Edits to a minibinder against a peptidase M13 C-terminal domain-containing protein

Target sequence: MFWFAGFEKRSRRSPALFDWWSPSVKATFQKNAKCLADQYSTFPVLGLDGKTLLGHLNGELTLGENIADNGGLKLAYLAYLRAKASEPSIAEIGYDDKKLYFTAFAQGWCEKRSDAAATLLLNTDPHSPGKWRVHGPLYNSAAFADAFQCKAGSPMNPVNKCIVW

Starting binder, 69 residues: DELTMAIHSFQFVVENGLPFNDSMARLIRAAAKVNPKNAERLEEIAEKIEKAESKEDLKEILEELKELQ

In silico complex, binder last:
Amino acid sequence: MFWFAGFEKRSRRSPALFDWWSPSVKATFQKNAKCLADQYSTFPVLGLDGKTLLGHLNGELTLGENIADNGGLKLAYLAYLRAKASEPSIAEIGYDDKKLYFTAFAQGWCEKRSDAAATLLLNTDPHSPGKWRVHGPLYNSAAFADAFQCKAGSPMNPVNKCIVW
Amino acid sequence: DELTMAIHSFQFVVENGLPFNDSMARLIRAAAKVNPKNAERLEEIAEKIEKAESKEDLKEILEELKELQ
């Protein structure tokens, strides 16, 4: 329990531990984070053959990175839309421009791993595998579903979304 | 408030001792892109997140983030 070994510095000089959270905001964030952990724990990791089940993601281990990935997608998309809106020739941002953002996002996470490496990383790597670093945040993105006009309940637009952000 | 949500995300990760690597720095850099007032400082903080080696480093970084509000 080495966390308790550090409590004296936190409690004695801890302006960084000032509770900026109202209790209700903190409780809501914790609930939404649990939603992500549970969701990501359902994600299967398949071997290179696309069939062999190597295991499932550890949503608890990857939670910190997944929170940041989901938030990062939302903020980067907002920045992209603001940059597009400032272009003189753009009266309205069309679906093609919205799709382009998400396509470029997905292309940034292409990766290949051997079955042995993928299995080893399931229990040690705080990152989700590249596939789930793309699909996880997209599953939770209403903006993605809007850009591609996905039907509610379709594979890339599940009805139950985890909205931390 | 995008900055507040980024700070809450980082605070949650630090307070719960969650392992992380590159995504938190990436999140803070995304926040910089939508917060021009604090953009330069947020980029500096993202670099500190990448170089952090201890929980004490992370707590100092959290204090710096909270000062931007």

The site on the target, a peptidase M13 C-terminal domain-containing protein, was largely helical. It comprised an aromatic patch (W20, W21, F29), a mostly nonpolar surface (L63, G64, I67, A68, L75, L78, W165) and a polar cluster (E65, D69, H127, R133). The binder met it with its first two helices and the loop between them. All structures and binding outcomes here were predicted by computation rather than measured.

The first design combined G to I at position 17 with P to Y at position 19 and, against the starting binder, likely lost heavily on binding. In the binder's loop, G17 had made no stable contact, while P19 had rested on target P126. The variant could not be placed reliably. Glycine and proline both shape turns, so replacing them may have distorted the loop.

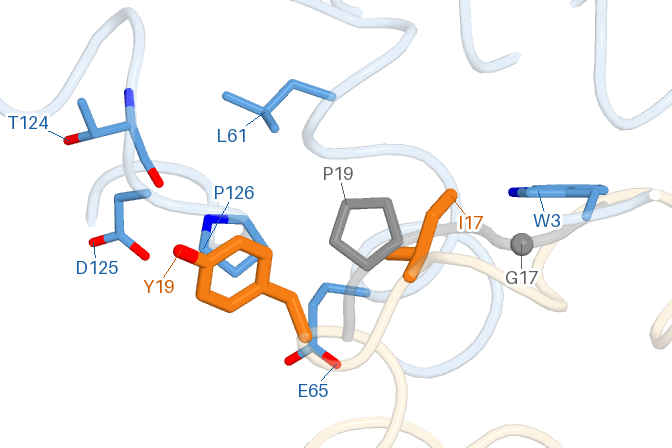
G to I at position 17 and P to Y at position 19, overlaid on the earlier pose near target L61 and P126, with old side chains gray, new ones orange and target residues blue. Only one of the repeated predictions is pictured each time, with dashes for its possible hydrogen bonds; the discussion ignores those that don't recur across predictions.

With H to I at position 8 and F to R at position 12, predicted affinity decreased sharply. On the first helix, H8 had touched target W21 and F29, and F12 had nestled among target W21, F29, Q30, A33 and I67. No dependable pose emerged. Burying a charge in that largely nonpolar pocket was a plausible cause, although the edits were not separated.

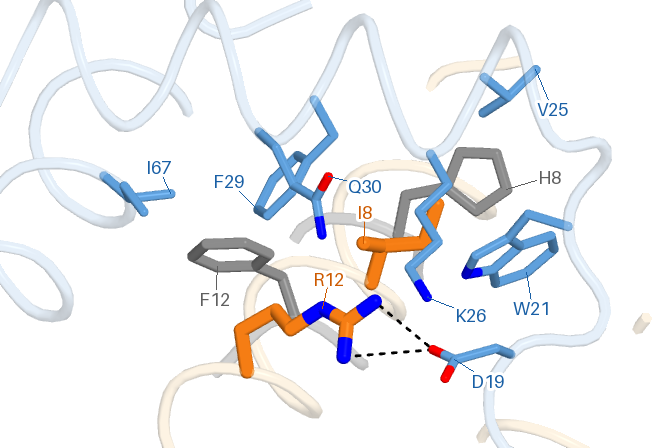
H to I at position 8 and F to R at position 12, with target W21, F29 and I67.

Under G to Y at position 17 alone, modelled affinity went down. Neither residue held a lasting target contact, but binder D22 lost its salt bridge to target R133, and binder S23 its packing on target A68. The loop may have needed glycine's backbone freedom to position the second helix.

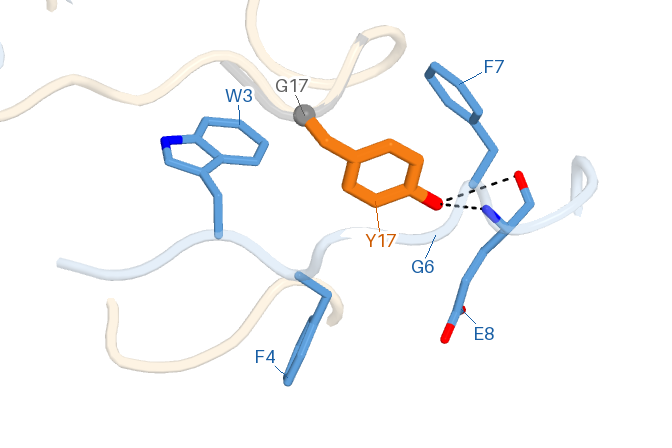
G to Y at position 17, with target W3, F4 and F7.

After E to R at position 2 and P to F at position 19, computed binding moved far downward. On the first helix, R2 kept the glutamate's packing on target L75 and L78 but brought a positive charge near target K74. F19 lost the proline's contact with target P126. The binder shifted, its V13 leaving target G64 and its N21 leaving target E65 and H127. Repulsion and an altered loop could both have contributed.

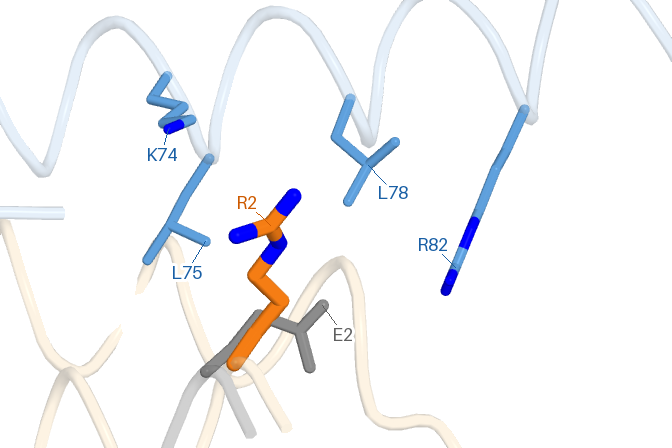
E to R at position 2, with target K74, L75 and L78.

Carrying H to F at position 8 and S to N at position 9, the binder was expected to attach much less firmly. F8 added target W20 and V25 to the histidine's contacts. N9 lay against target F29 and I67 but lacked serine's hydrogen bond to target W165, from which binder A6 also withdrew. Wider aromatic packing apparently did not offset these losses.

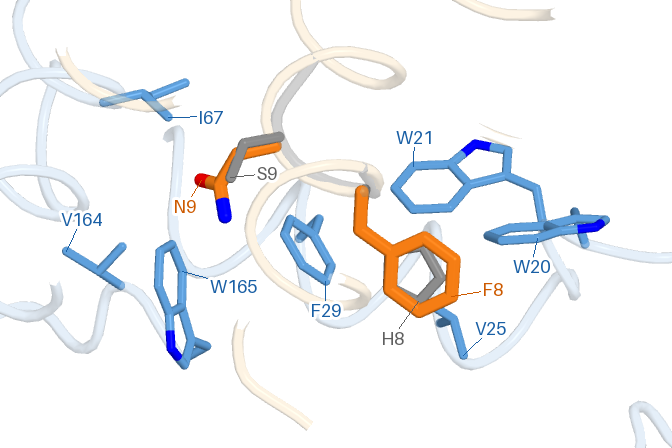
H to F at position 8 and S to N at position 9, with target W20, F29 and W165.

Pairing F to H at position 12 with K to F at position 33 lowered predicted affinity. The smaller, more polar H12 kept target F29, Q30 and A33 but lost W21 and I67, suggesting a poorly filled pocket. On the second helix, F33 settled against target A79, which lysine had only grazed. Binder D22 also lost its salt bridge to target R133.

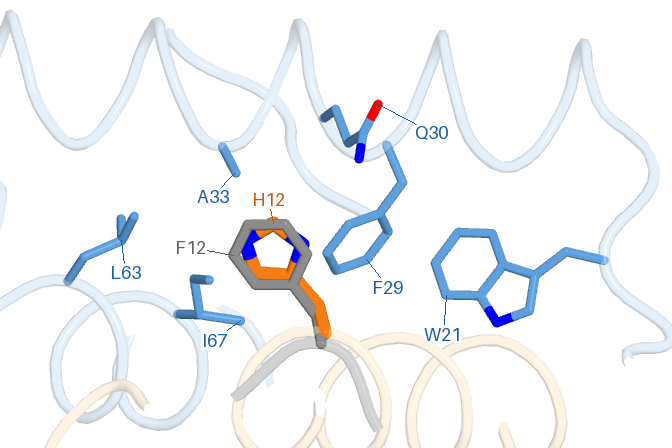
F to H at position 12, with target W21, F29 and I67.

Against the starting binder, H to R at position 8 with N to G at position 21 likely won on binding. R8 stayed on target W21 and exchanged F29 for V25. In the loop, G21 gave up asparagine's packing on target H127 but preserved the backbone hydrogen bond to target E65. Glycine may have eased the turn into the second helix, though either edit could have supplied the gain. This design became the current lead.

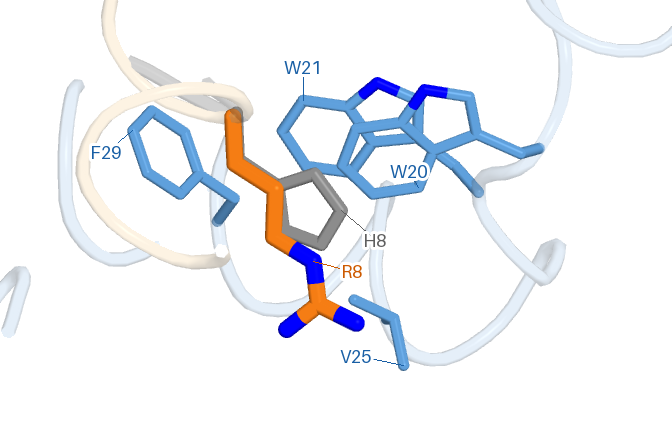
H to R at position 8, with target W21, V25 and F29.

For the design with E to Y at position 15 and P to E at position 19, computed affinity decreased. Late in the first helix, E15 had brushed target F18, whereas Y15 lay on target L17. E19 retained target P126 and added F4. The pose shifted, so these new contacts may have come at the expense of the loop shape that proline supported.

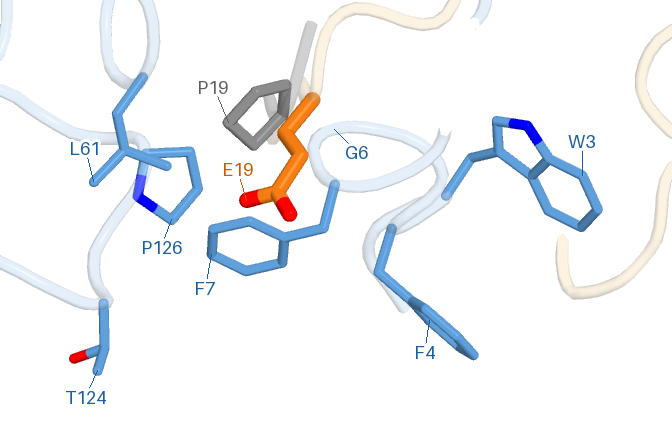
P to E at position 19, with target F4 and P126.

Under S to D at position 23 and E to A at position 63, predicted affinity went down steeply. Near the start of the second helix, S23 had hydrogen-bonded to target E65, D69 and R133, while E63, on the fourth, had only skimmed target S14 and L17. The variant had no reliable placement. An aspartate beside two target carboxylates seemed the likelier problem.

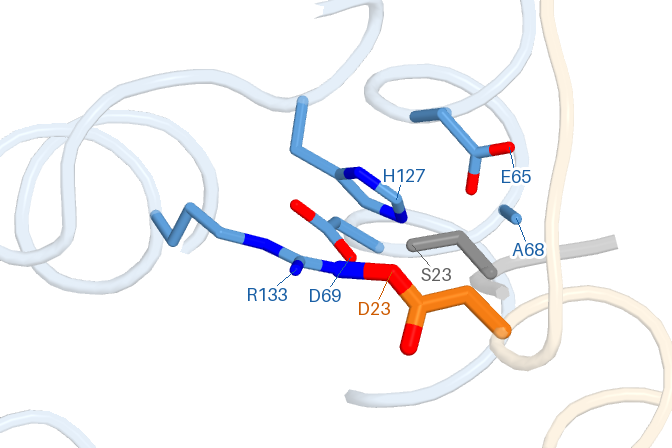
S to D at position 23, with target E65, D69 and R133.

After S to G at position 23 and L to M at position 27, modelled binding moved upward relative to the current lead. G23 shed serine's side-chain hydrogen bonds and packing, keeping only the backbone bond to target E65. One turn along, M27 retained target A68 and W165 and touched G72 in place of G71. Less crowding at the polar cluster or a better fit of flexible methionine might have been responsible. Both edits were carried forward.

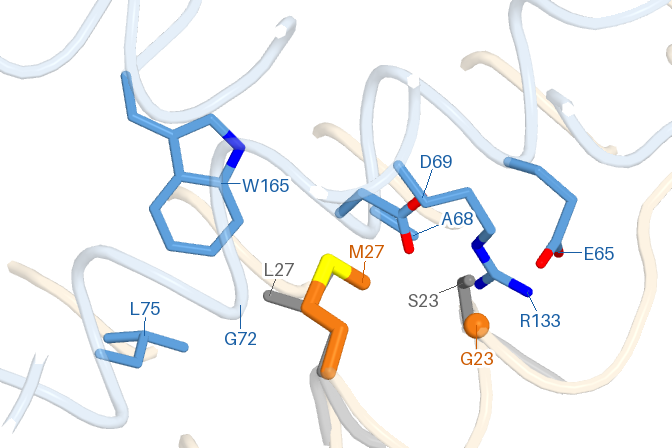
S to G at position 23 and L to M at position 27, with target E65, A68, G72 and W165.

Carrying F to I at position 20, the binder was predicted to attach more firmly. The loop phenylalanine had pressed on target E65, whereas isoleucine only grazed E65 and P126. Binder D22 gained a backbone hydrogen bond to target E65 and traded a hydrogen bond to target H127 for packing, while binder R8 reached target W20. Removing the ring may have let the backbone settle against the target. The edit joined the current lead.

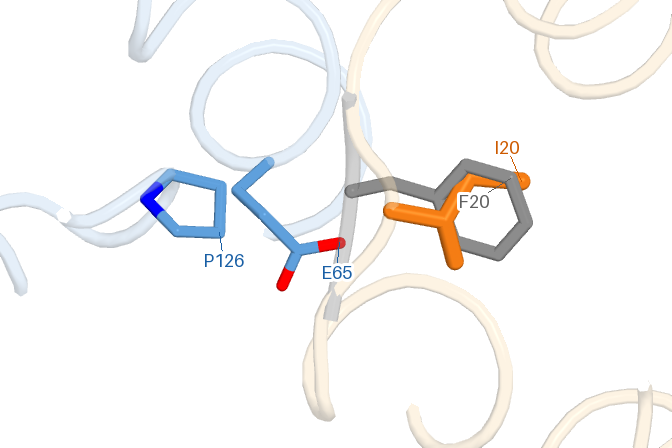
F to I at position 20, with target E65 and P126.

G to A at position 21 lowered the binder's computed affinity. Alanine kept the backbone bond to target E65 and added packing on E65 and H127. However, binder D22 lost its backbone bonds to both, despite regaining a side-chain bond to H127. Even a methyl group appeared enough to disturb the neighboring backbone.

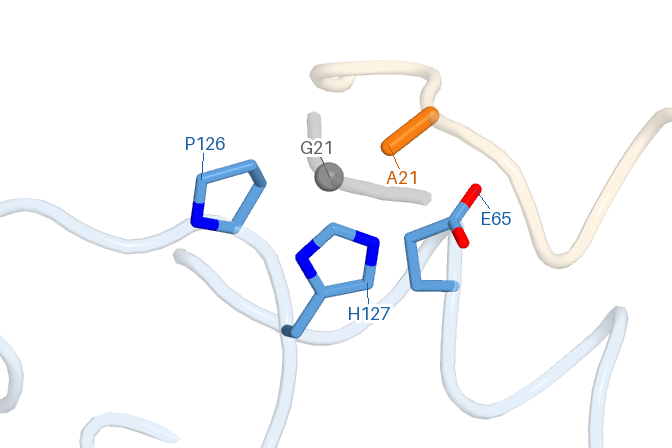
G to A at position 21, with target E65 and H127.

Against the current lead, A to Y at position 6 with F to V at position 12 likely lost by a wide margin. On the first helix, A6 had sat against target W165, but Y6 merely brushed target L75. V12 touched target W21 and F29 without reaching Q30, A33 or I67, and binder M5 left target F29. Tyrosine may have been too large for its place and valine too small.

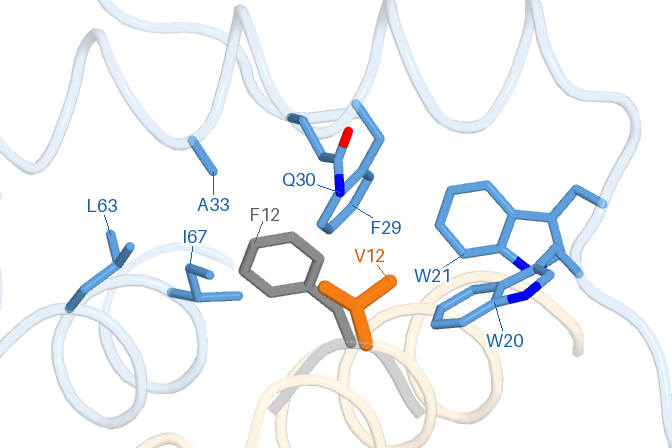
F to V at position 12, with target F29, Q30, A33 and I67.

With I to H at position 20 and G to T at position 21, expected affinity decreased greatly. H20, like isoleucine, made little contact, while T21 added hydrogen bonds and packing with target E65 and H127. Binder R26 gained a salt bridge to target D69, but binder D22 lost its own to target R133, along with both backbone bonds. As with alanine, a side chain at position 21 seemed to gain contacts at its neighbor's expense.

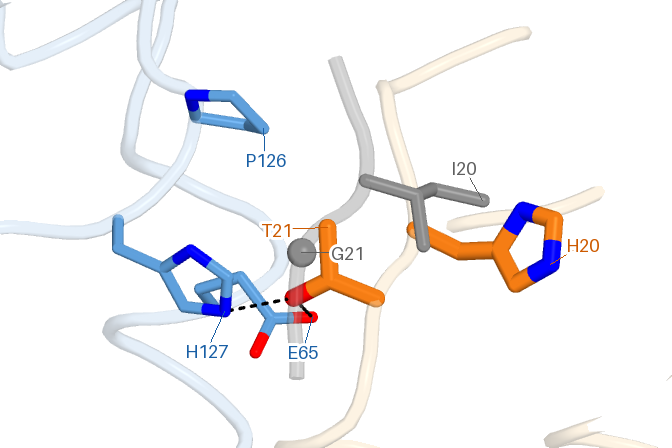
I to H at position 20 and G to T at position 21, with target E65, P126 and H127.

Under G to W at position 23 and A to H at position 30, modelled affinity went far down. G23 had offered its backbone to target E65, and A30 had lain against target L75 and A76. No trustworthy pose was found. This face of the second helix probably sat too close to the target to accept both rings.

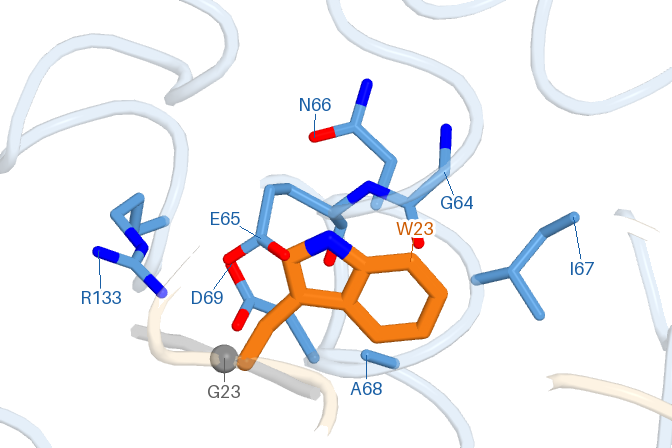
G to W at position 23, overlaid on the earlier pose near target E65, A68 and D69.

After S to L at position 9 and K to H at position 33, predicted binding moved neither clearly up nor down. L9 replaced the hydrogen bond to target W165 with packing on F29, I67, V164 and W165, while H33, like lysine, scarcely reached target A79. Binder M5 and A6 lost target F29 and W165, respectively, so gains and losses may have cancelled. Neither edit was kept.

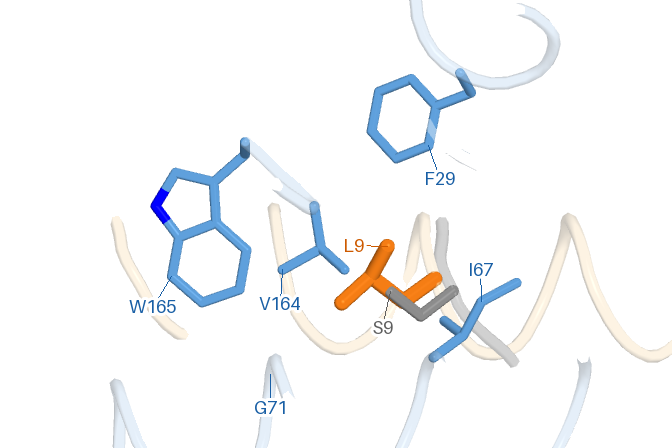
S to L at position 9, with target F29, I67, V164 and W165.

Carrying L to Q at position 18 and V to R at position 34, the binder was expected to attach far less firmly. Loop residue L18 had covered target L63 and G64. On the second helix, V34 had touched target L78 and A79, with a backbone bond to R82. In a shifted pose, Q18 met target W165 and R34 found no stable partner. The polar replacements had plausibly removed hydrophobic anchors.

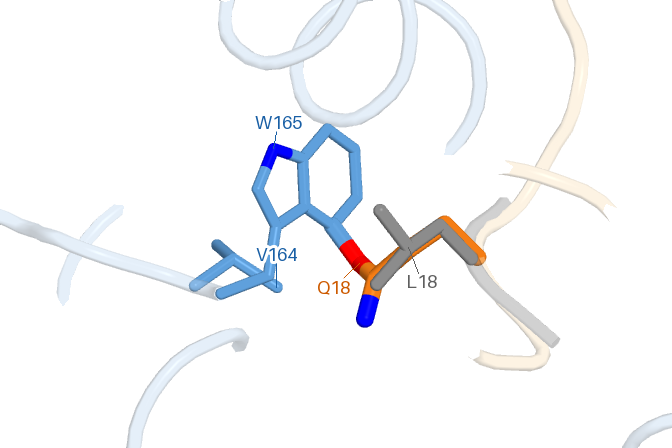
L to Q at position 18, with the old binder overlaid on the new pose near target V164 and W165.

T to M at position 4 with L to Y at position 18 kept computed affinity about the same. On the first helix, T4 had lacked a lasting contact, and M4 only grazed target W20. Y18 stayed on target L63, lost G64 and hydrogen-bonded to E60, possibly an even trade. The current lead was retained.

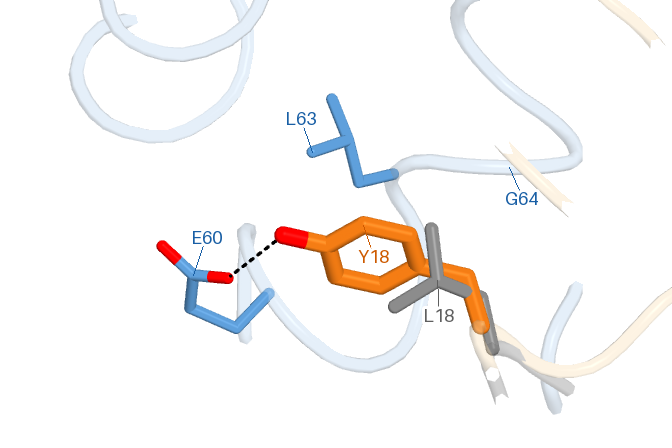
L to Y at position 18, with target E60, L63 and G64.

Against the current lead, A to V at position 6 likely tied on binding. Valine rested on target W165 as alanine had, suggesting room for a modest increase in size. Binder R8 exchanged target W20 for F29, and binder F12 added target L63. The edit was not adopted.

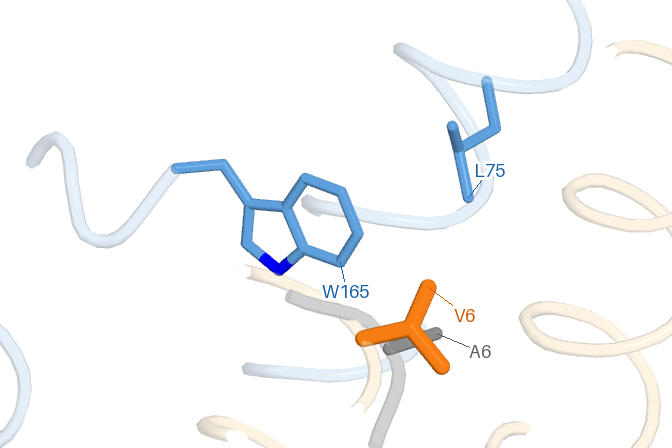
A to V at position 6, with target L75 and W165.

The best design overall carried H to R at position 8, F to I at position 20, N to G at position 21, S to G at position 23 and L to M at position 27. It was predicted to bind far better than the starting binder, with a confidently modelled interface.

Final sequence: DELTMAIRSFQFVVENGLPIGDGMARMIRAAAKVNPKNAERLEEIAEKIEKAESKEDLKEILEELKELQ

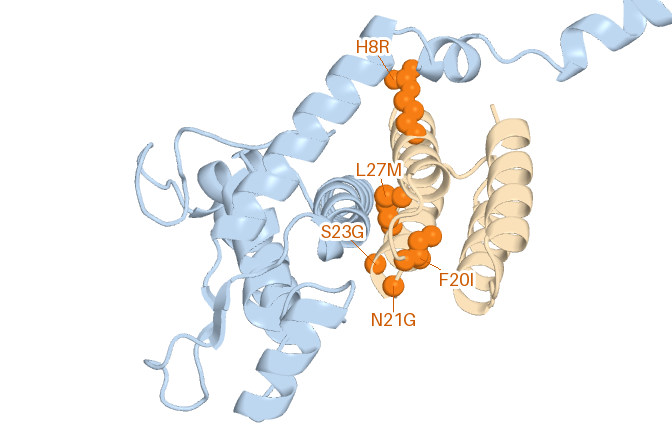
The whole final complex, with the target pale blue, the binder pale orange and side chains that differ from the start as orange spheres.

At the target's polar cluster, the predictions favored backbone hydrogen bonding over added side-chain contacts. Binder residues 21 to 24 all bonded to target E65 through their backbone, and binder D22 paired with target R133. Isoleucine over phenylalanine at position 20 and glycine over alanine at position 21 were each supported by a single edit, as was glycine over tyrosine at position 17. Binder R8, G23 and M27 were favored only within paired edits.

Elsewhere, the predictions favored keeping binder F12 in the pocket by target F29 and I67, proline at position 19, leucine or tyrosine at position 18, and compact nonpolar residues at positions 6, 30 and 34. Position 9 accepted serine or leucine, both of which engaged target W165. Although mostly from paired edits, the predictions argued against acidic or bulky residues at position 23, smaller or charged residues at position 12, and large rings at positions 6 and 30.